# Nanobody substitutions against a CENP-V/GFA domain-containing protein

The target is a CENP-V/GFA domain-containing protein from Burkholderiales.

Target sequence: MTAAFHGSCHCAAVRFRCELEVQQPTSRCNCSICRKSRFWKTLVAGDRFTLLQGRQALAEYRFGSRRIAHMFCRHCGVKVYGHSGAEAFGQEFYAVNLACLDDVRDEDLAALPLAYEDGRHDDWASAPAVTCIL

Starting nanobody, numbered sequentially along the chain: QVQLVESGGGLVQAGASLRLSCAASGSGVTYRYYIMGWYRQAPGKQRELVAAISEAIRSTNYADSVKGRFTISRDRAKNMVYLQMNSLKPEDTAVYYCNFAIPDPERPRDSWGQGTQVTVSS

Computed backbone of the complex, before any changes:
């Protein structure tokens, strides 16, 4: 069971739609890019994400293994999503910035399951020791 | 630090079924954003994706050559992934590998099992 939500960067040049499930899992990670982006995300399958507007306004950033494209609005600087094609991990997915959703109540977002990830220490079984800054 | 052990391979006749199992253990198995999959490699060919499953993405992916015949599933409580292979063809003959991947932008973490042989005779 899914519902459609719409999101945008701050200046509205980039717009998208995604489908999220009831109790959609969410996460924050202490890896370098996520810490600097304050990236509260959820992963959705490729057929549950549609870029509606603003492909020309997106700037792509890749680093490390380069298996994930990090997409920012080049005008306002907001990270909108991450993308990985199926060749990278066996499944195409988008990492959606939950802070970019426009048609969801804050209380409903806050009620979603949240996991903290310790990418720095290769400890994906445990939360990092410090989470308040993520 | 995830260890993967495949089982369930063997020799079968065309049209038969097999169920492959992959037991995952180690410090990473409780991470819910991982992707598990089955890949296969026939002699003289490159390793190819067969099926993948992820709880966080809530989706499965299948190679076109196996759609409708193979089903990937998992038992999270047991840290098991299964591949139900129906209507087997000689072209499905390969070593089948279980894969565990954490989609980490800095350091992707792929773990592979040792493989289990599937041979389908005509």
């Amino acid at each position: 069971m899914t519902a459609a939500f719409h999101g945008s960067c701050h200046c509205a040049a980039v717009r998208f739609r995604c489908e999220l499930e009831v109790q959609q899992p969410t996460s924050r990670c202490n890896c370098s890019i996520c810490r600097k982006s304050r990236f509260w995300k959820t992963l959705v399958a490729g057929d549950r994400f549609t870029l509606l507007q603003g492909r020309q306004a997106l700037a792509e950033y890749r680093f490390g293994s380069r298996r994930i494209a990090h997409m920012f609005c080049r005008h306002c600087g907001v990270k909108v999503y991450g993308h990985s094609g199926a060749e990278a991990f066996g499944q195409e997915f988008y990492a959606v910035n939950l802070a970019c959703l426009d048609d969801v109540r804050d209380e409903d977002l806050a009620a979603l399951p949240l996991a903290y990830e310790d990418g720095r220490h290769d400890d994906w079984a445990s939360a990092p020791a410090v989470t308040c800054i993520l | 630090q995830v260890q993967l052990v495949e089982s369930g391979g063997g020799l079968v006749q065309a049209g038969a079924s097999l169920r492959l199992s992959c037991a995952a253990s180690g410090s990473g198995v409780t991470y819910r954003y991982y992707i598990m999959g089955w890949y296969r490699q026939a002699p003289g060919k490159q390793r190819e994706l067969v099926a993948a499953i992820s709880e966080a993405i809530r989706s499965t992916n299948y190679a076109d050559s196996v759609k409708g015949r193979f089903t990937i599933s998992r038992d999270r409580a047991k840290n098991m992934v299964y591949l139900q292979m129906n209507s087997l063809k000689p072209e499905d003959t390969a070593v089948y590998y279980c894969n565990f991947a954490i989609p980490d932008p800095e350091r992707p973490r792929d773990s592979w099992g040792q493989g289990t042989q599937v041979t389908v005779s005509s």

Every structure and binding outcome here comes from computation, and none is measured.

## Trial 1: S59H+N61A

Carrying S59H+N61A, the binder is predicted to interact with the target far more weakly than the starting design does. In the original CDR2, the backbone of S59 hydrogen-bonds to target Q91, and N61 to the backbone of target G90. Alanine cannot make the asparagine's side-chain bond, which may matter, but the variant cannot be placed reliably enough to inspect. The starting design stays.

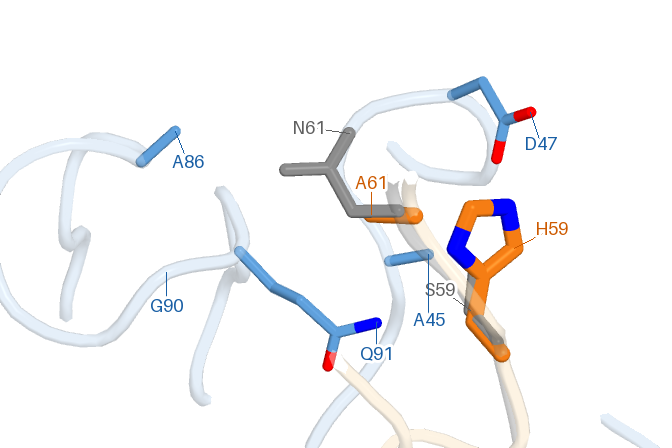
S59H+N61A near target G90 and Q91, with old side chains in gray, new ones in orange and target residues in blue. These views use one predicted model apiece and draw its polar contacts as dashes; the text goes by what most predictions agree on, which may be fewer bonds.

## Trial 2: G28S+P108K

The predicted effect of G28S+P108K on binding, judged against the starting design, is an improvement. In CDR1, G28 has no stable contact, while serine grazes target W124. In CDR3, P108 rests against target S65, R67 and F89, whereas lysine only brushes G64 and S65.

Binder A101 now meets target F89, and binder R107 forms a salt bridge with target D122, although binder Y33 loses contact with target T26 and S27. Removing a rigid proline may let CDR3 settle differently, but neither substitution is tested alone. Both carry forward.

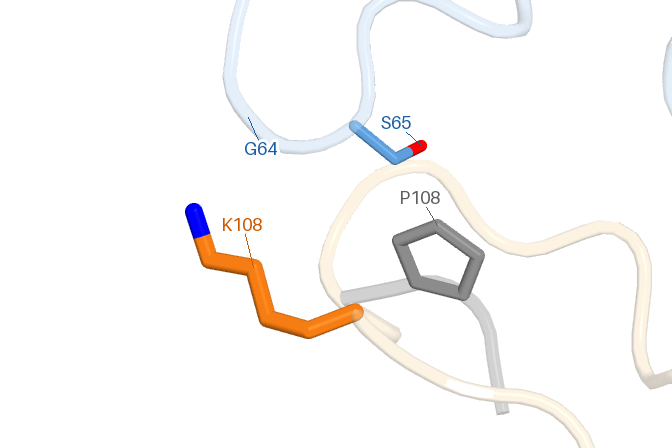
P108K beside target G64 and S65, with the old binder laid onto the new pose.

## Trial 3: Y31L+R58K

According to the structural model, Y31L+R58K greatly decreases binding relative to the best design so far. Y31 in CDR1 hydrogen-bonds to target E117 and lies against W124; leucine, with neither hydroxyl nor ring, holds no lasting contact. In CDR2, K58 keeps the arginine's salt bridge to target E21 but sits near the like-charged target R48. The binder also shifts, giving up contacts with target G90 and Q91. Either substitution could be responsible, and both are dropped.

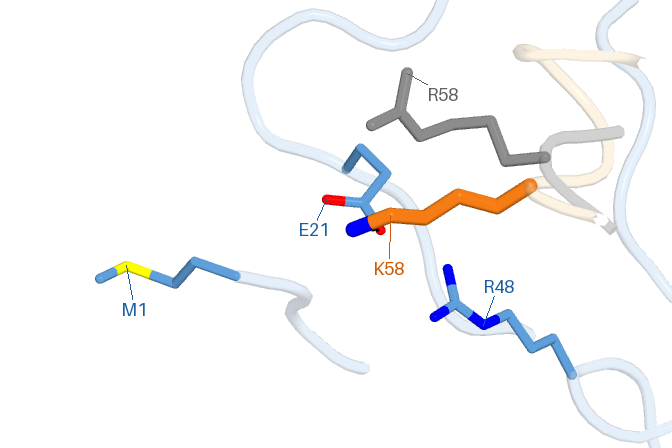
R58K with target E21 and R48.

## Trial 4: S59N+K108L

The modeled complex suggests that S59N+K108L leaves binding about level with the best design so far. N59 retains the backbone hydrogen bond to target Q91 and adds contact with A45. L108 sits more fully against target G64 and S65 than lysine does. Unless the changes offset each other, neither the serine side chain nor the lysine's charge seems essential. S59 and K108 remain.

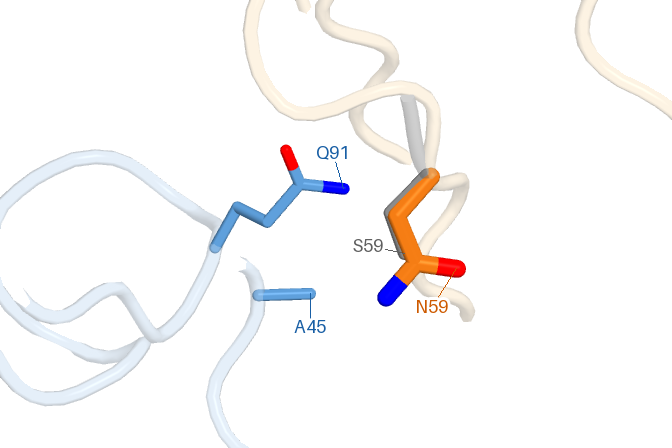
S59N with target A45 and Q91.

## Trial 5: P103R+D110I

With P103R+D110I, predicted affinity falls far below that of the best design so far. In CDR3, P103 nestles against target F89 and F93, and D110 forms a salt bridge with target R67. The substitutions put a long, charged chain at an aromatic patch and remove the partner of a positive charge. Both are plausible costs, though the variant's placement is too uncertain to confirm either. Neither is kept.

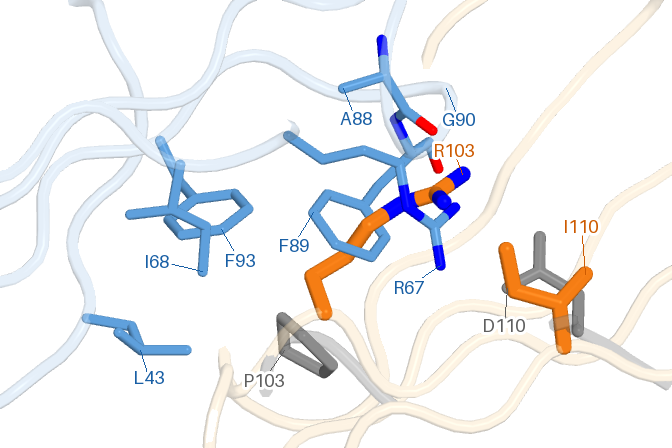
P103R+D110I near target R67, F89 and F93, with the variant laid onto the earlier design's pose.

## Trial 6: Y33M+I102F

Carrying Y33M+I102F, the binder is expected to hold the target much more weakly than the best design so far. Position 33 in CDR1 trades contact with target P25 for S27 and E117, while F102 in CDR3 touches target W124 just as isoleucine does. Binder Y31 loses its hydrogen bond to target E117, perhaps disturbed by the new side chains, but the contacts do not fully explain so large a drop. The pair is discarded.

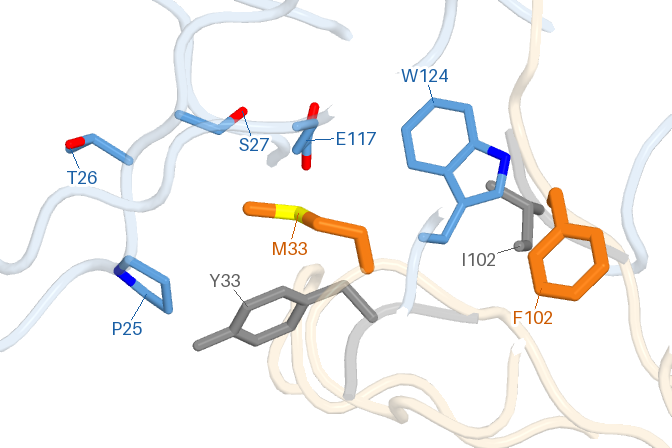
Y33M+I102F with target P25, S27, E117 and W124.

## Trial 7: R58H+R107V

The computed effect of R58H+R107V on binding, judged against the best design so far, is a reduction. H58 still touches target E21 but forms no salt bridge. In CDR3, V107 contacts target W124 in place of the arginine's salt bridge to D122. These acidic sites probably prefer positive partners, which valine and a mostly neutral histidine cannot supply. Both arginines stay.

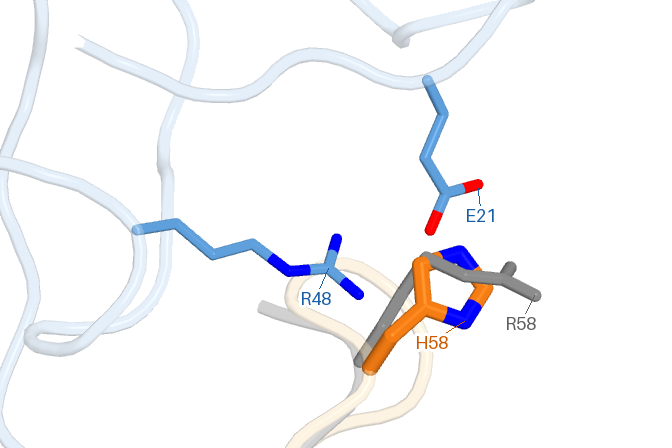
R58H with target E21 and R48.

## Trial 8: I53L+S54T

According to the structural model, I53L+S54T increases binding over the best design so far. Both original CDR2 residues only skim target Q91. L53 does the same, but T54 hydrogen-bonds to it, possibly because the branched side chain holds its hydroxyl in a better orientation. Binder I35 gains contact with target F93, and binder I57 exchanges F93 for V44. The new bond is a plausible source of the gain, though leucine may contribute. Both carry forward.

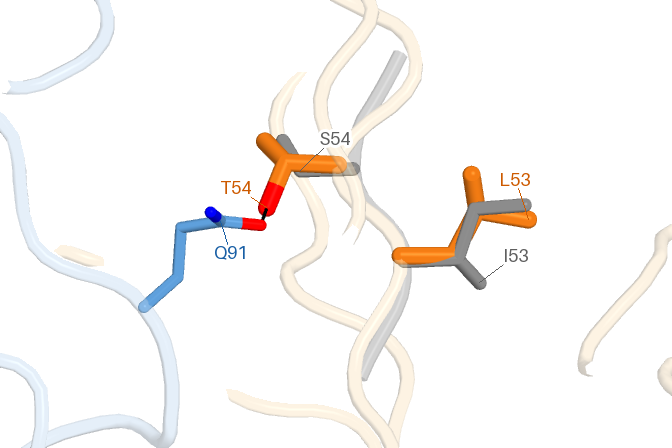
I53L+S54T beside target Q91.

## Trial 9: I35R+E106H

The modeled complex suggests that I35R+E106H greatly loosens binding versus the best design so far. I35 in CDR1 lies against target F89 and F93. E106 in CDR3 hydrogen-bonds to the side chain and backbone of target S32 and leans on F63. Arginine likely suits the aromatic patch poorly, and histidine may not reproduce the carboxylate's bonds, but no dependable arrangement emerges to check this. Both are dropped.

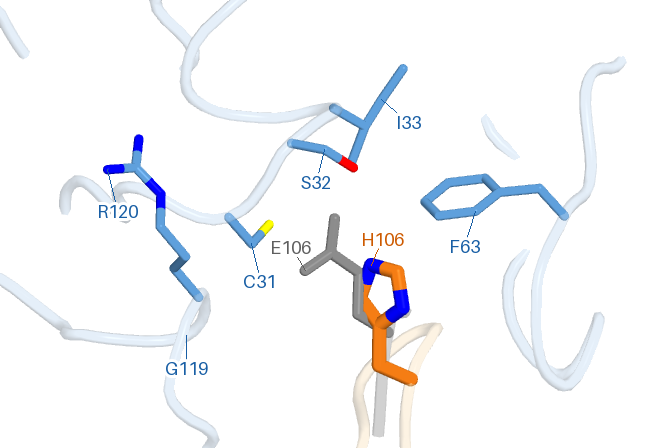
E106H near target S32 and F63.

## Trial 10: S28A+Y31K

With S28A+Y31K, predicted affinity falls relative to the best design so far. S28 sits against target W124, which alanine only grazes. K31 reaches target A125 and hydrogen-bonds to the backbone of W124, but abandons the tyrosine's bond to E117. The salt bridge from binder R107 to target D122 also disappears. As with leucine, replacing Y31 accompanies a loss, suggesting that its ring and hydroxyl are useful together. Neither substitution is kept.

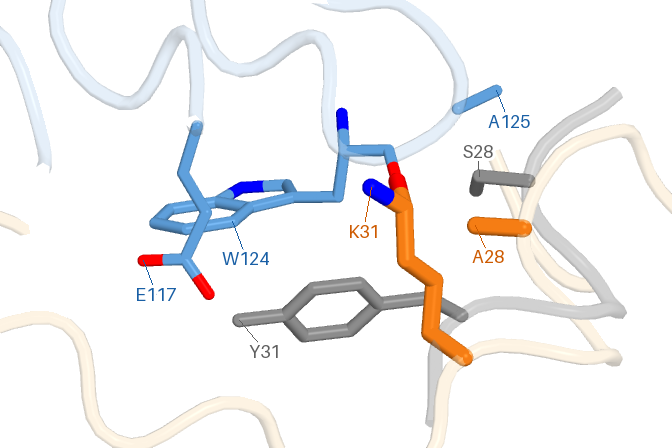
S28A+Y31K with target E117, W124 and A125.

## Trial 11: R58G+A101S

Carrying R58G+A101S, the binder is predicted to interact far more weakly than the best design so far. Glycine removes the salt bridge to target E21 and may make CDR2 more flexible. In CDR3, A101 rests on target F89, while the more polar serine makes only glancing contact with F89 and R67. Binder R107 again loses its bridge to target D122. The cost cannot be divided between the substitutions, and both are discarded.

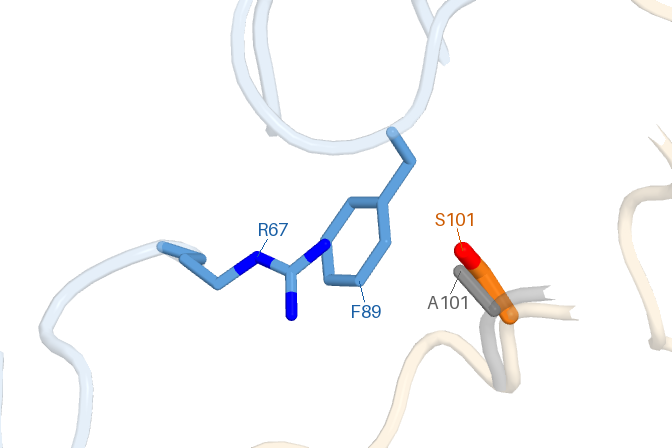
A101S with target R67 and F89.

## Trial 12: Y33E+Y34S

The predicted effect of Y33E+Y34S on binding, judged against the best design so far, is an improvement. Y33 touches target P25 and hydrogen-bonds to its backbone. Glutamate instead hydrogen-bonds to target S27, forms a salt bridge with K41 and contacts L43, despite lying near the acidic E117. Neither residue at CDR1 position 34 has a lasting target contact, so any effect there is probably indirect.

Binder S28 gains a hydrogen bond to the backbone of target W124, while binder P105 loses contact with target I68 and H70. The salt bridge is an attractive explanation, but it is not isolated. Both substitutions carry forward.

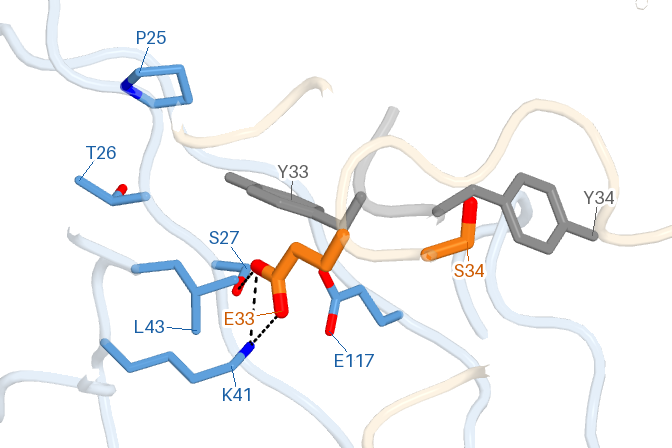
Y33E+Y34S with target P25, S27, K41, L43 and E117.

## Trial 13: S28P+E33R

According to the structural model, S28P+E33R sharply decreases binding relative to the best design so far. Proline loses the serine's hydrogen bonds to the backbone of target D122 and W124. R33 forms a salt bridge with target E117 and touches W124, but brings positive charge close to K41. Repulsion, lost bonds or a constrained CDR1 could outweigh the new bridge. Neither is kept.

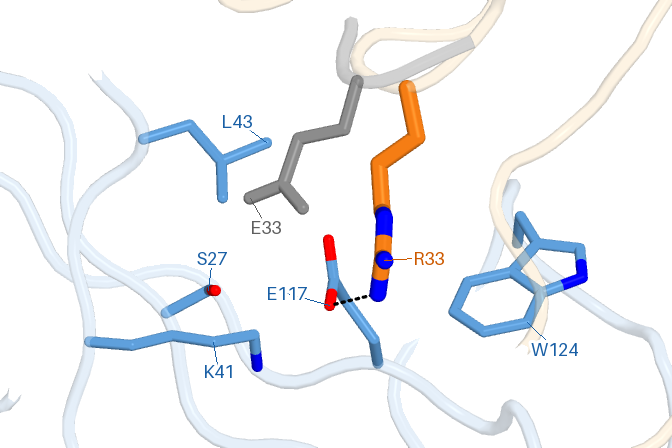
E33R with target S27, K41, E117 and W124.

## Trial 14: S28G+E33Y

The modeled complex suggests that S28G+E33Y, which restores two starting residues, makes little difference to binding versus the best design so far. G28 only brushes target W124 and A125. Y33 gives up the bridge to target K41 but bonds to the backbone of P25 and touches L43, while binder P105 regains target I68 and H70.

Neither the serine's bonds nor the glutamate's bridge therefore seems indispensable. S34, still present, may account for some of the gain in trial 12. The design keeps S28 and E33.

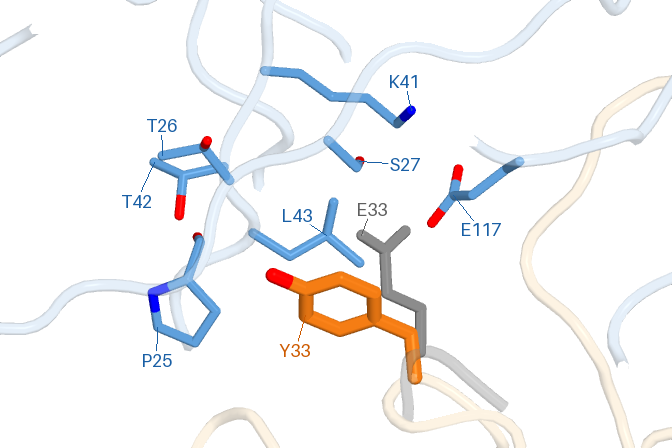
E33Y with target P25, S27, K41 and L43.

## Trial 15: S28R+P105L

With S28R+P105L, predicted affinity drops far below that of the best design so far. R28 touches target W124 without the serine's hydrogen bonds. In CDR3, P105 lies against target F63, and its backbone bonds to S65; leucine contacts W124 instead. Binder E106 loses its bond to the backbone of target S32, and binder R107 its bridge to D122. The proline may hold this loop in shape, although R28 could share the cost. Both are dropped.

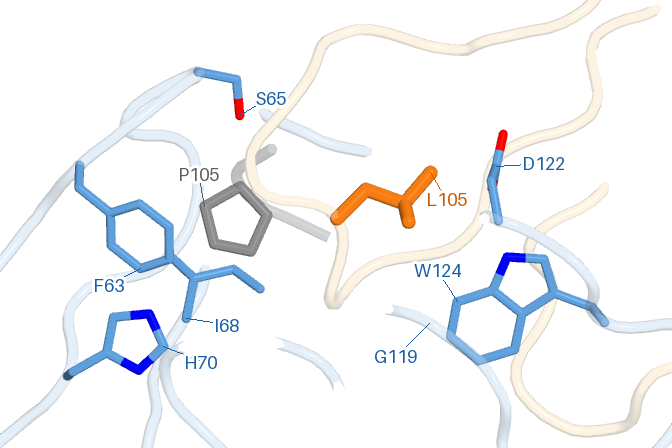
P105L with target F63, S65 and W124.

## Trial 16: L53R+T60L

Carrying L53R+T60L, the binder is predicted to interact more weakly than the best design so far. Both CDR2 positions make only marginal contact with target Q91 before and after, so the contacts do not explain the decline. Neither substitution is kept.

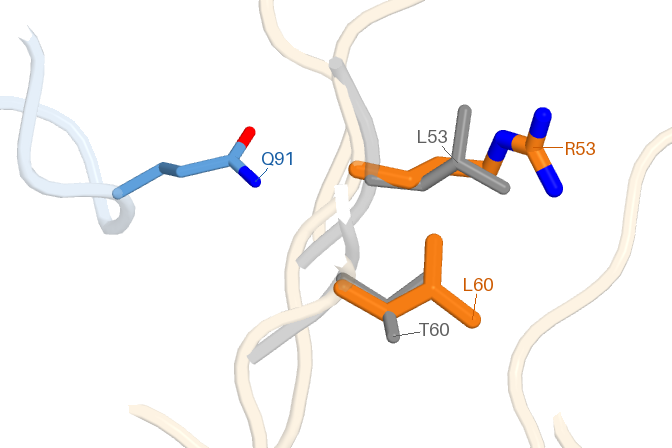
L53R+T60L beside target Q91.

## The resulting design

The best design overall comes from trial 12 and carries G28S+Y33E+Y34S+I53L+S54T+P108K. Its interface is modeled with confidence, and it is predicted to bind far better than the starting nanobody.

Final sequence: QVQLVESGGGLVQAGASLRLSCAASGSSVTYRESIMGWYRQAPGKQRELVAALTEAIRSTNYADSVKGRFTISRDRAKNMVYLQMNSLKPEDTAVYYCNFAIPDPERKRDSWGQGTQVTVSS

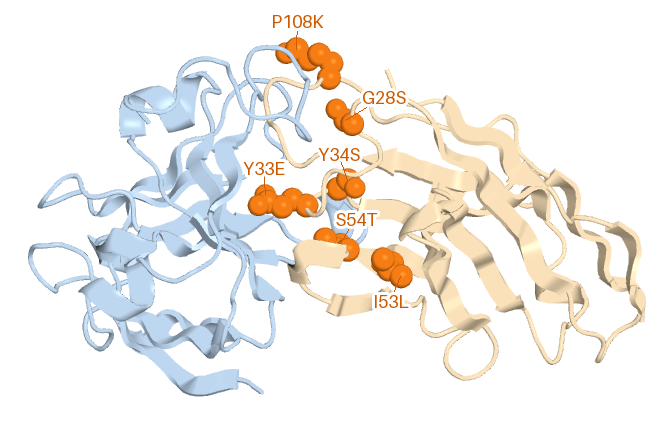
The final complex, with the target in pale blue, the binder in pale orange and side chains that differ from the start as orange spheres.

## What this target wants from a binder

Because substitutions come in pairs, these preferences are inferences. The predictions favor compact nonpolar residues at binder I35, A101 and P103 against the aromatic patch of target F89 and F93, with I57 covering target L43 to A45. They favor small polar side chains at binder T54 and N61 for hydrogen bonds to target Q91 and G90, and Y31 and I102 against target W124, with the tyrosine also bonding to E117.

Charge pairing is favored too: binder R58 with target E21, R107 with D122, and D110 with R67. In CDR3, P105 and E106 appear to secure the target's F63, S65 and S32.

There is some latitude at binder position 28 (serine or glycine), 33 (glutamate or tyrosine), 59 (serine or asparagine) and 108 (lysine or leucine), at least in the combinations tried, and serine at 34 is worth retaining. The predictions argue against putting arginine at the aromatic patch or beside target K41, replacing binder Y31, P103 or P105, and removing the arginines that face target E21 and D122.